Q: A tryptophan sits in a loop at this site on a DUF1801 domain-containing protein from Micrococcaceae. How does the starting antibody Fv meet it?

Target: MHSIIRESAPSLEPIVRWGLPFYVKDGQDVCYIKPDKEYLVFGFGEVVNPIQEEGAHMHPVAWTITSLDEATEATIRGLVEKAVS

Starting Fv: VH: QVQLLESGGKLVKPGGSLRLSCAASGFTLSDYGMIWIRQAPGKGLEWISYINGEYDFKIYADSLMGRFTISRDNAKNSLYLQMNSLRTEDTAVYYCARITFEIITEDNEVQYVDHWGQGTLVTVSS VL: DIVMTQSPLSLPVTPGEPASISCRSSQSVVDSYGNNYLEWYLQKPGQSPQLLIYLASKRFSGVPDRFSGSGSGTDFTLKISRVEAEDAGVYYCMQNRYLPYTFGGGTKVEIK

This is the structural model for those sequences.
């Protein structure tokens, strides 16, 4: 996961925040990884919302990942690329 | 009292392997961030790797990725560094160190490296 | 990687006189809350580094009042108001905002 994020957006700089890997641009948290026993959480920073639907009252900000297969990797790469513009 | 004690440093030949240990006392290792740092003789300090105790999240310096592995054993309150494919430029004193996390306000957490071990010398030479 | 540049490389000091050490980072080490992730260490001869200052200006527990840190963003200074013989050694700055964590090249303080 860490390598996927770094490859997809080399401009992101990794930090440790709340004991977790966060990836920042211009001092702002863009995304993070939260490892868990059976899965991973991938989420956006507080002010990042690269998936916006006009008129939506709910916005996806985090995903639980149970398997890191090719399709899931491609999805994560797309999300990271959108988050950095 | 917080104490960190590295051990396992010795003379090894290029291409060899070595495992370093860091015994922690006075605190629970899994509650903190832990790092390895090295210092080549007569030179400055270089960060090597990070492990988080709660999440078991690991990061390595890019130049050393794939040759070194950080790990811990919570039952022994100990941190480890497995070093493989050793090179002469890996000759250094190796330190383990502790990162404390401090909450200033609910959303404002900071970190700092507050305690270092005494170091263990690794010499890689023919 | 963030390059940390210290000056001077060597600093001979007469006991009782002040000392000042500069550290510059190649990019800002401040977060959105204004915290400057800059630490100062002293490595006395034959010893491991010991923390003096964290968050650019906060003295670590047990560190004498003669040590003070200042600066923000990219420019940082460690000052010793009255150097004592026990202050001899190599001083390092380090940033721990961004991975990889990086150190300055060191400033050797020698007592004349």
């Amino acid at each position: 996961m860490h390598s996927i994020i770094r490859e997809s957006a080399p401009s992101l700089e990794p930090i440790v925040r709340w004991g977790l890997p966060f990836y920042v641009k211009d001092g702002q948290d863009v995304c993070y990884i939260k490892p868990d026993k059976e899965y991973l959480v991938f989420g956006f920073g507080e002010v990042v919302n690269p998936i916006q639907e006009e008129g939506a009252h709910m916005h996806p900000v985090a995903w639980t990942i149970t398997s890191l297969d090719e399709a899931t990797e491609a999805t994560i790469r797309g999300l990271v690329e959108k988050a950095v513009s | 009292q917080v104490q960190l004690l590295e051990s396992g440093g010795k003379l090894v030949k290029p291409g060899g392997s070595l495992r370093l240990s860091c015994a922690a006392s006075g605190f629970t290792l899994s509650d903190y961030g832990m790092i390895w740092i090295r210092q080549a003789p007569g030179k400055g300090l270089e960060w090597i790797s990070y492990i988080n105790g709660e999440y078991d999240f690991k990061i390595y310096a890019d130049s050393l990725m794939g040759r070194f592995t950080i790990s811990r054993d919570n039952a022994k309150n100990s941190l480890y560094l497995q070093m493989n494919s050793l090179r002469t430029e890996d000759t250094a004193v190796y330190y383990c160190a502790r990162i404390t996390f401090e909450i200033i306000t609910e959303d404002n957490e900071v970190q700092y490296v507050d305690h270092w071990g005494q170091g263990t010398l690794v010499t890689v030479s023919s | 990687d963030i390059v940390m540049t210290q000056s001077p490389l060597s600093l001979p000091v007469t006991p009782g006189e002040p000392a000042s050490i500069s550290c510059r980072s190649s990019q800002s080490v401040v977060d959105s809350y204004g915290n400057n992730y800059l630490e100062w260490y002293l490595q006395k001869p034959g010893q491991s580094p010991q923390l003096l200052i964290y968050l650019a200006s906060k003295r670590f527990s047990g560190v004498p009042d003669r040590f003070s840190g200042s600066g923000s963003g990219t420019d940082f200074t460690l000052k010793i108001s009255r150097v004592e013989a026990e202050d001899a050694g190599v001083y390092y700055c380090m940033q721990n905002r961004y991975l990889p964590y990086t150190f300055g090249g060191g400033t050797k303080v020698e007592i004349k």

A: Every structure and outcome here is computed, and none is measured. Numbering is sequential along each chain. The tryptophan is target W18, and heavy-chain E109 lies against it, hydrogen-bonding to its backbone. Heavy-chain aromatic rings cover target V16, L20 and P21, while light-chain Y98 and L99 follow the target strand from E13 to I15.

Q: What does heavy-chain N108D do in CDR-H3?

A: Predicted affinity is about the same, so the starting design remains the parent. The asparagine only grazes target W18 and the aspartate has no lasting contact, so little seems to be at stake.

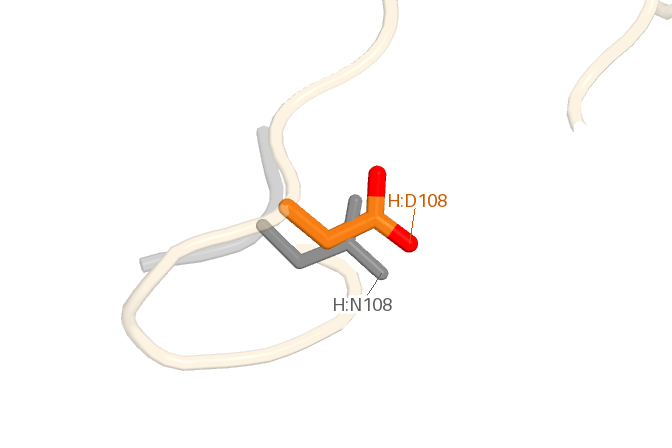
Heavy-chain N108D, with the old side chain gray and the new orange; target residues, blue in close-ups, are too distant to appear. Dashes in these pictures mark polar contacts in a single prediction; the text follows the consensus of the predictions, so the two can differ.

Q: And heavy-chain Y55N and F57L with light-chain Y98M?

A: This design scores far below the parent. In CDR-H2, Y55 rests on target L20, K34 and P35, and F57 on target P21; light-chain Y98 covers target E13, I15 and V24. The new design cannot be placed reliably, perhaps because it loses so much aromatic surface.

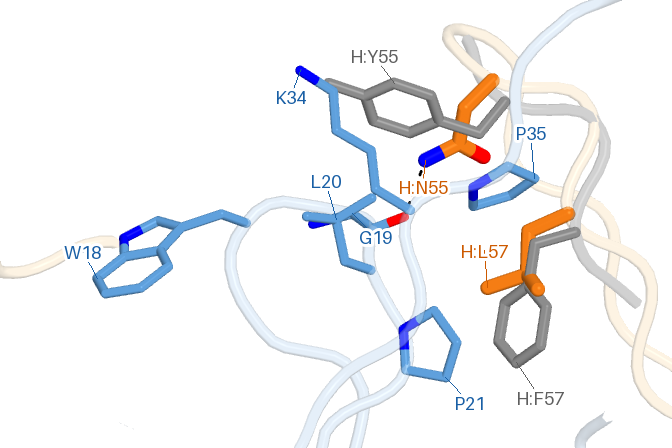
Heavy-chain Y55N and F57L beside target L20, P21, K34 and P35.

Q: What about heavy-chain I59R with light-chain R97V?

A: The predicted effect is strongly negative. Heavy-chain I59 just brushes target H2, as light-chain R97 does target I15 and G27. Both replacements alter charge, but with no dependable model of the new complex, the cause is unclear.

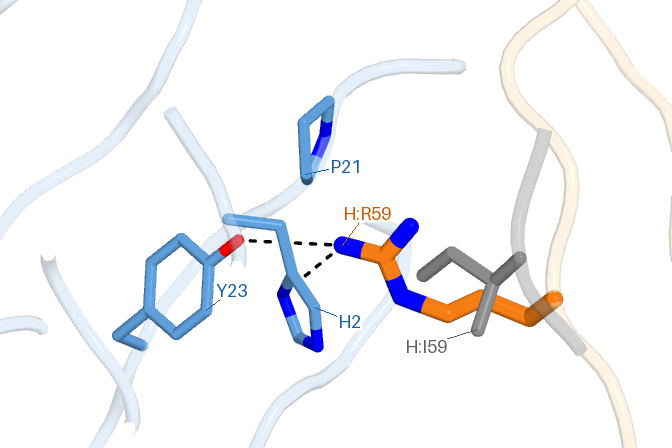
Heavy-chain I59R near target H2, P21 and Y23.

Q: How does heavy-chain F101M fare?

A: It is predicted to strengthen binding and becomes the parent. The CDR-H3 phenylalanine lies on target V16 and G19, whereas methionine meets target W18. Heavy-chain I103 also reaches that tryptophan, and heavy-chain E109 gains a salt bridge to target R17. A flexible side chain may let the loop settle more closely.

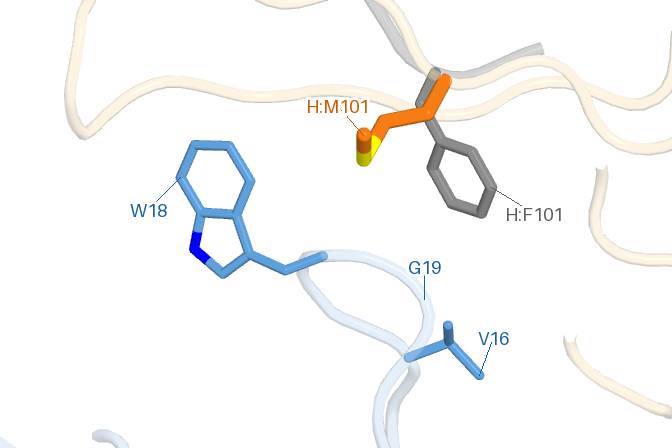
Heavy-chain F101M with target V16, W18 and G19.

Q: What comes of heavy-chain N52F with light-chain S32N?

A: Predicted affinity is higher, and both are carried forward. Heavy-chain 52 trades a hydrogen bond to the target G19 backbone for packing across target V16, G19, L20 and P21, a nonpolar patch suited to a ring. Light-chain N32 hydrogen-bonds to the target G27 backbone, where serine has no stable contact. Heavy-chain F57 gains target H2 and I33, though CDR-H3 loses some contact with target R17 and W18. Neither replacement can be credited alone.

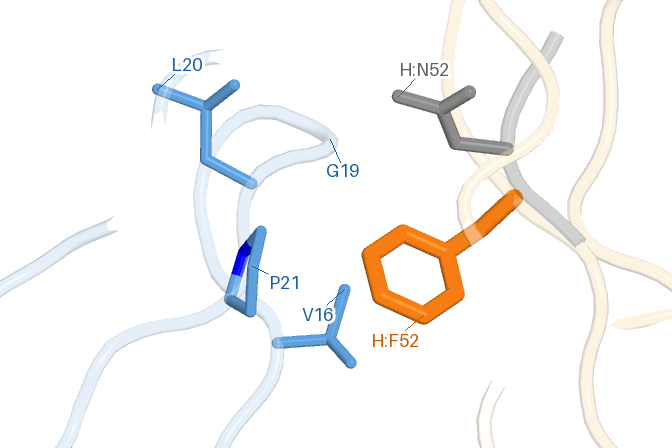
Heavy-chain N52F with target V16, G19, L20 and P21.

Q: And heavy-chain Q111F, in CDR-H3?

A: It is computed to be highly unfavorable. The glutamine skims target V16, and the phenylalanine design has no trustworthy bound arrangement. There may be too little room for a rigid ring.

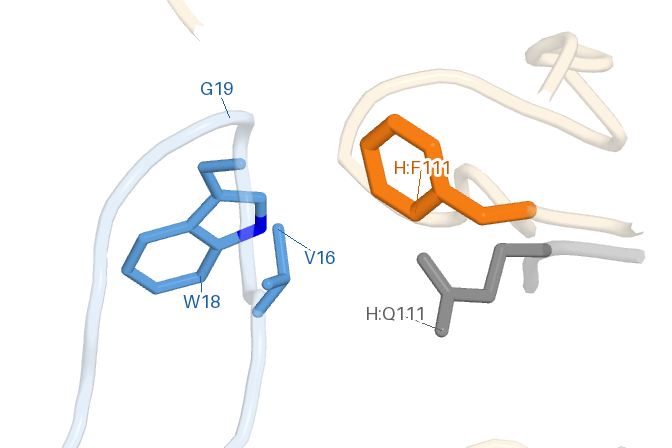
Heavy-chain Q111F near target V16, W18 and G19.

Q: What happens with heavy-chain N108L and E109D?

A: Predicted affinity is much lower. The leucine grazes target W18, where asparagine has no lasting contact. The shorter aspartate keeps glutamate's packing and backbone hydrogen bond there, and heavy-chain Q111 gains target V16. These contacts do not explain the drop.

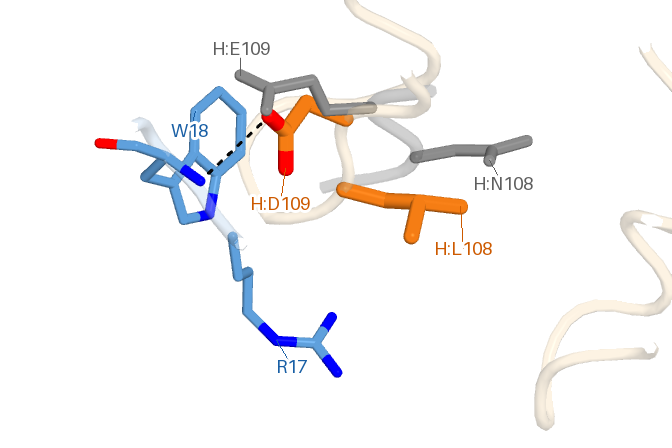
Heavy-chain N108L and E109D beside target R17 and W18.

Q: Suppose heavy-chain E109D comes with light-chain Y101W?

A: The pair scores below the parent. The aspartate holds target W18 and adds R17, and the larger CDR-L3 ring presses on target V16, which tyrosine hardly reaches. However, heavy-chain F52 loses target P21 and heavy-chain F57 loses target H2, which may outweigh the gains.

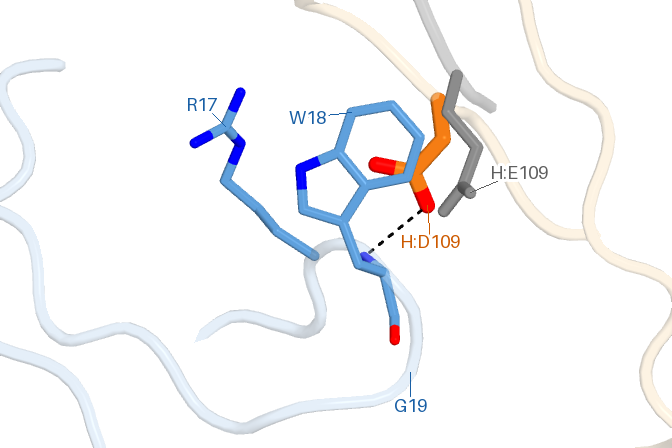
Heavy-chain E109D with target R17, W18 and G19.

Q: And light-chain Y101W alone?

A: The predicted effect is negative. Tryptophan again meets target V16, and the heavy chain gains hydrogen bonds to the target backbone, but its F52 comes off target V16, L20 and P21. The bulkier ring seems to compete with the phenylalanine for that patch.

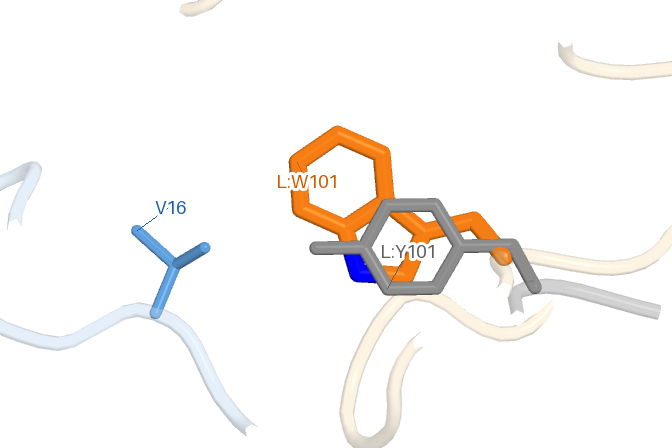
Light-chain Y101W beside target V16.

Q: How about heavy-chain Y50M with light-chain Y98P?

A: This design scores about level with the parent, which stays. Methionine takes over tyrosine's contact with target V16, while proline keeps target E13 but gives up I15. Neither ring appears indispensable in this combination.

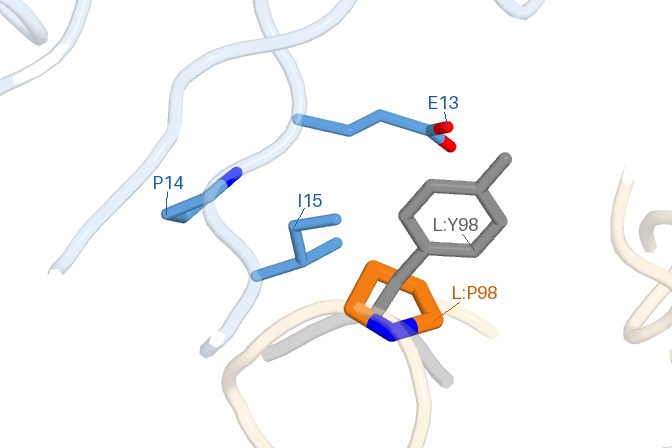
Light-chain Y98P along target E13, P14 and I15.

Q: What do heavy-chain Y50Q and N108S do?

A: They are predicted to weaken binding greatly, and no credible complex emerges. Heavy-chain Y50 lies on target V16, while heavy-chain N108 has no regular partner. A polar amide may suit the valine poorly, although the two replacements are not separated.

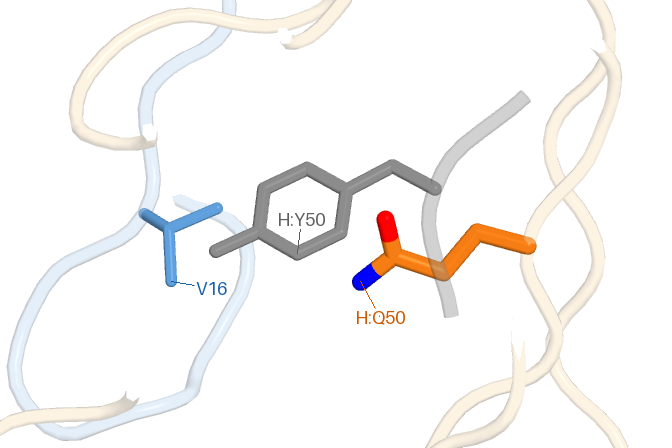
Heavy-chain Y50Q beside target V16.

Q: And heavy-chain N108L, E109D and V113T together?

A: The combination is computed to be unfavorable. Leucine again brushes target W18, and aspartate preserves glutamate's contacts. The drop is smaller than without V113T, but neither valine nor threonine engages the target, so the contacts offer no reason.

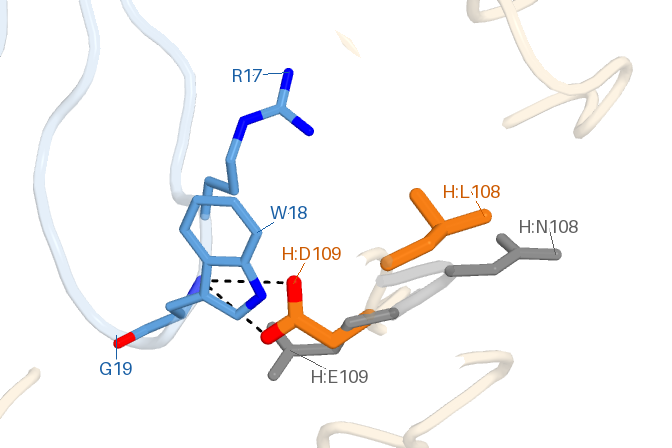
Heavy-chain N108L and E109D with target R17, W18 and G19.

Q: What about heavy-chain T105S?

A: Predicted affinity is essentially unchanged, and the parent stays. Neither residue holds a target contact at this CDR-H3 position, so the lost methyl group probably matters little.

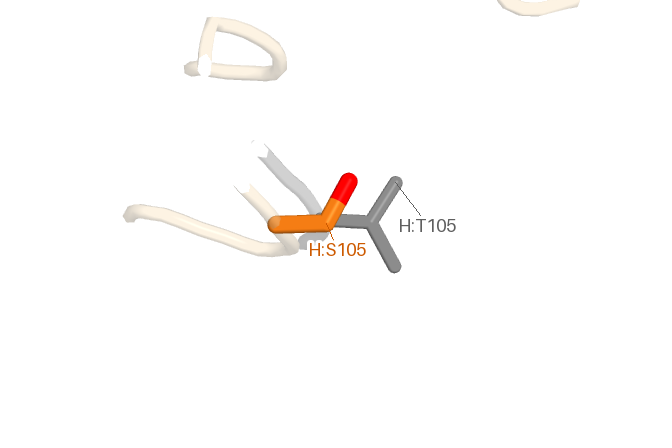
Heavy-chain T105S, with no target residue near enough to draw.

Q: How do heavy-chain N108D and E109D fare with light-chain Q27S?

A: This design scores above the parent and takes its place. In the heavy chain, D108 now grazes target W18, D109 adds target R17 while holding the tryptophan, and D107 regains a backbone hydrogen bond to that arginine. Light-chain S27 loses glutamine's hydrogen bond to target E13. A more acidic loop may suit the arginine, but no single replacement is shown to be responsible.

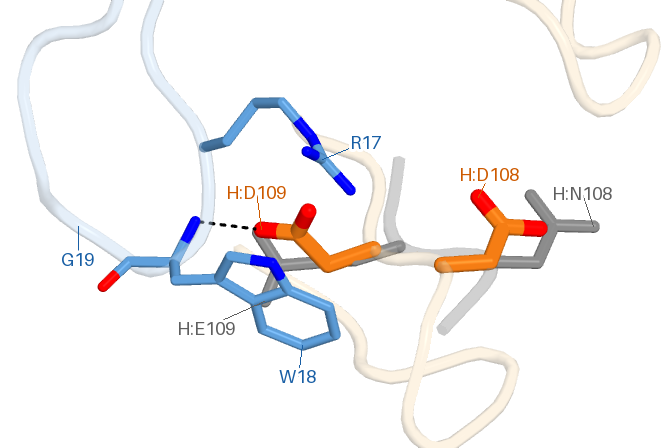
Heavy-chain N108D and E109D beside target R17 and W18.

Q: What follows from heavy-chain F52L and F57A with light-chain Y98F?

A: The predicted effect is large and negative. Leucine keeps target V16 and G19 but loses L20 and P21; alanine keeps target P21 and P35 but loses H2 and I33. Light-chain F98 retains tyrosine's contacts, so the smaller CDR-H2 side chains are the likelier cause.

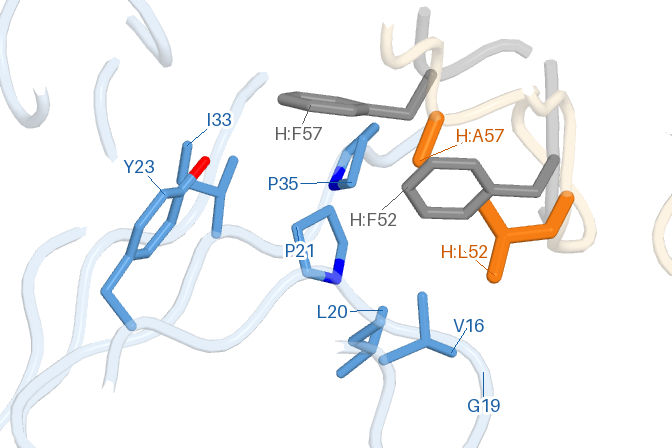
Heavy-chain F52L and F57A with target V16, L20, P21, I33 and P35.

Q: And heavy-chain D109V with light-chain Y98M?

A: These score far below the parent. The aspartate engages target R17 and W18, and the tyrosine target E13 and I15, but the new arrangement is too uncertain to read. Removing an acid beside arginine may contribute, though either replacement could be responsible.

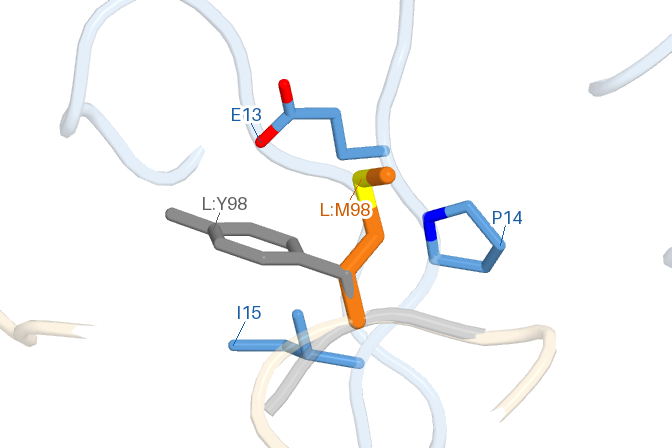
Light-chain Y98M along target E13, P14 and I15.

Q: What does heavy-chain D109P do?

A: It is predicted to weaken binding sharply. Proline still touches target W18 but loses the hydrogen bond to its backbone and the contact with target R17. Heavy-chain I103 and D107 also let go, and light-chain R97 ends up near the like charge of target R17. Rigid and lacking a backbone NH, proline plausibly disrupts the loop's fit.

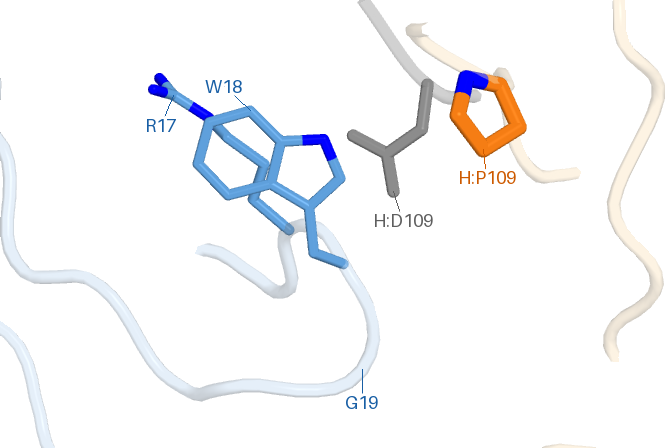
Heavy-chain D109P with target R17, W18 and G19.

Q: Which design comes out best overall?

A: The one carrying heavy-chain N52F, F101M, N108D and E109D with light-chain Q27S and S32N. Its predicted affinity is far higher than at the start, with moderate confidence in the modelled interface.

Final Fv: VH: QVQLLESGGKLVKPGGSLRLSCAASGFTLSDYGMIWIRQAPGKGLEWISYIFGEYDFKIYADSLMGRFTISRDNAKNSLYLQMNSLRTEDTAVYYCARITMEIITEDDDVQYVDHWGQGTLVTVSS VL: DIVMTQSPLSLPVTPGEPASISCRSSSSVVDNYGNNYLEWYLQKPGQSPQLLIYLASKRFSGVPDRFSGSGSGTDFTLKISRVEAEDAGVYYCMQNRYLPYTFGGGTKVEIK

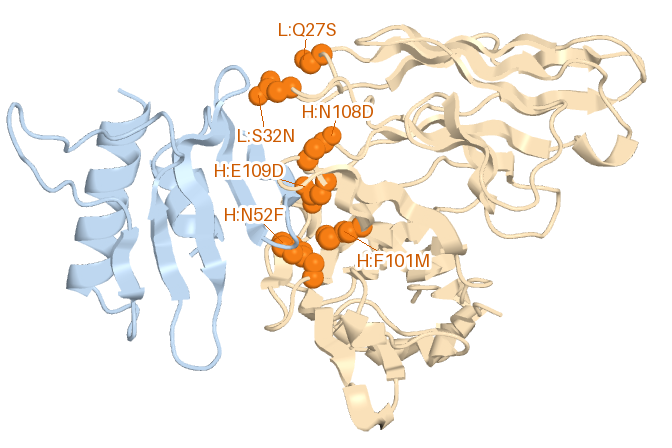
The final complex, with the target pale blue, the binder pale orange and side chains that differ from the start as orange spheres.

Q: So what does this target want from a binder?

A: The predictions favor broad nonpolar cover from CDR-H2: heavy-chain F52 over target V16, G19, L20 and P21, heavy-chain F57 against target H2, P21, I33 and P35, and heavy-chain Y55 along target P35 to K37. Tyrosine or possibly methionine suits heavy-chain 50.

At target R17 and W18, they favor an acidic CDR-H3, with heavy-chain D107 and D109 supplying hydrogen bonds, I103 against the tryptophan, and methionine over phenylalanine at heavy-chain 101. Around the edge, heavy-chain D62 pairs with target R6, and light-chain N32 and L99 hydrogen-bond to the target backbone at G27 and P14.

They disfavor phenylalanine at heavy-chain 111, tryptophan at light-chain 101 and proline at heavy-chain 109. On the evidence of combined replacements only, they also disfavor shrinking the rings at heavy-chain 52, 55 and 57, glutamine at heavy-chain 50 and leucine at heavy-chain 108.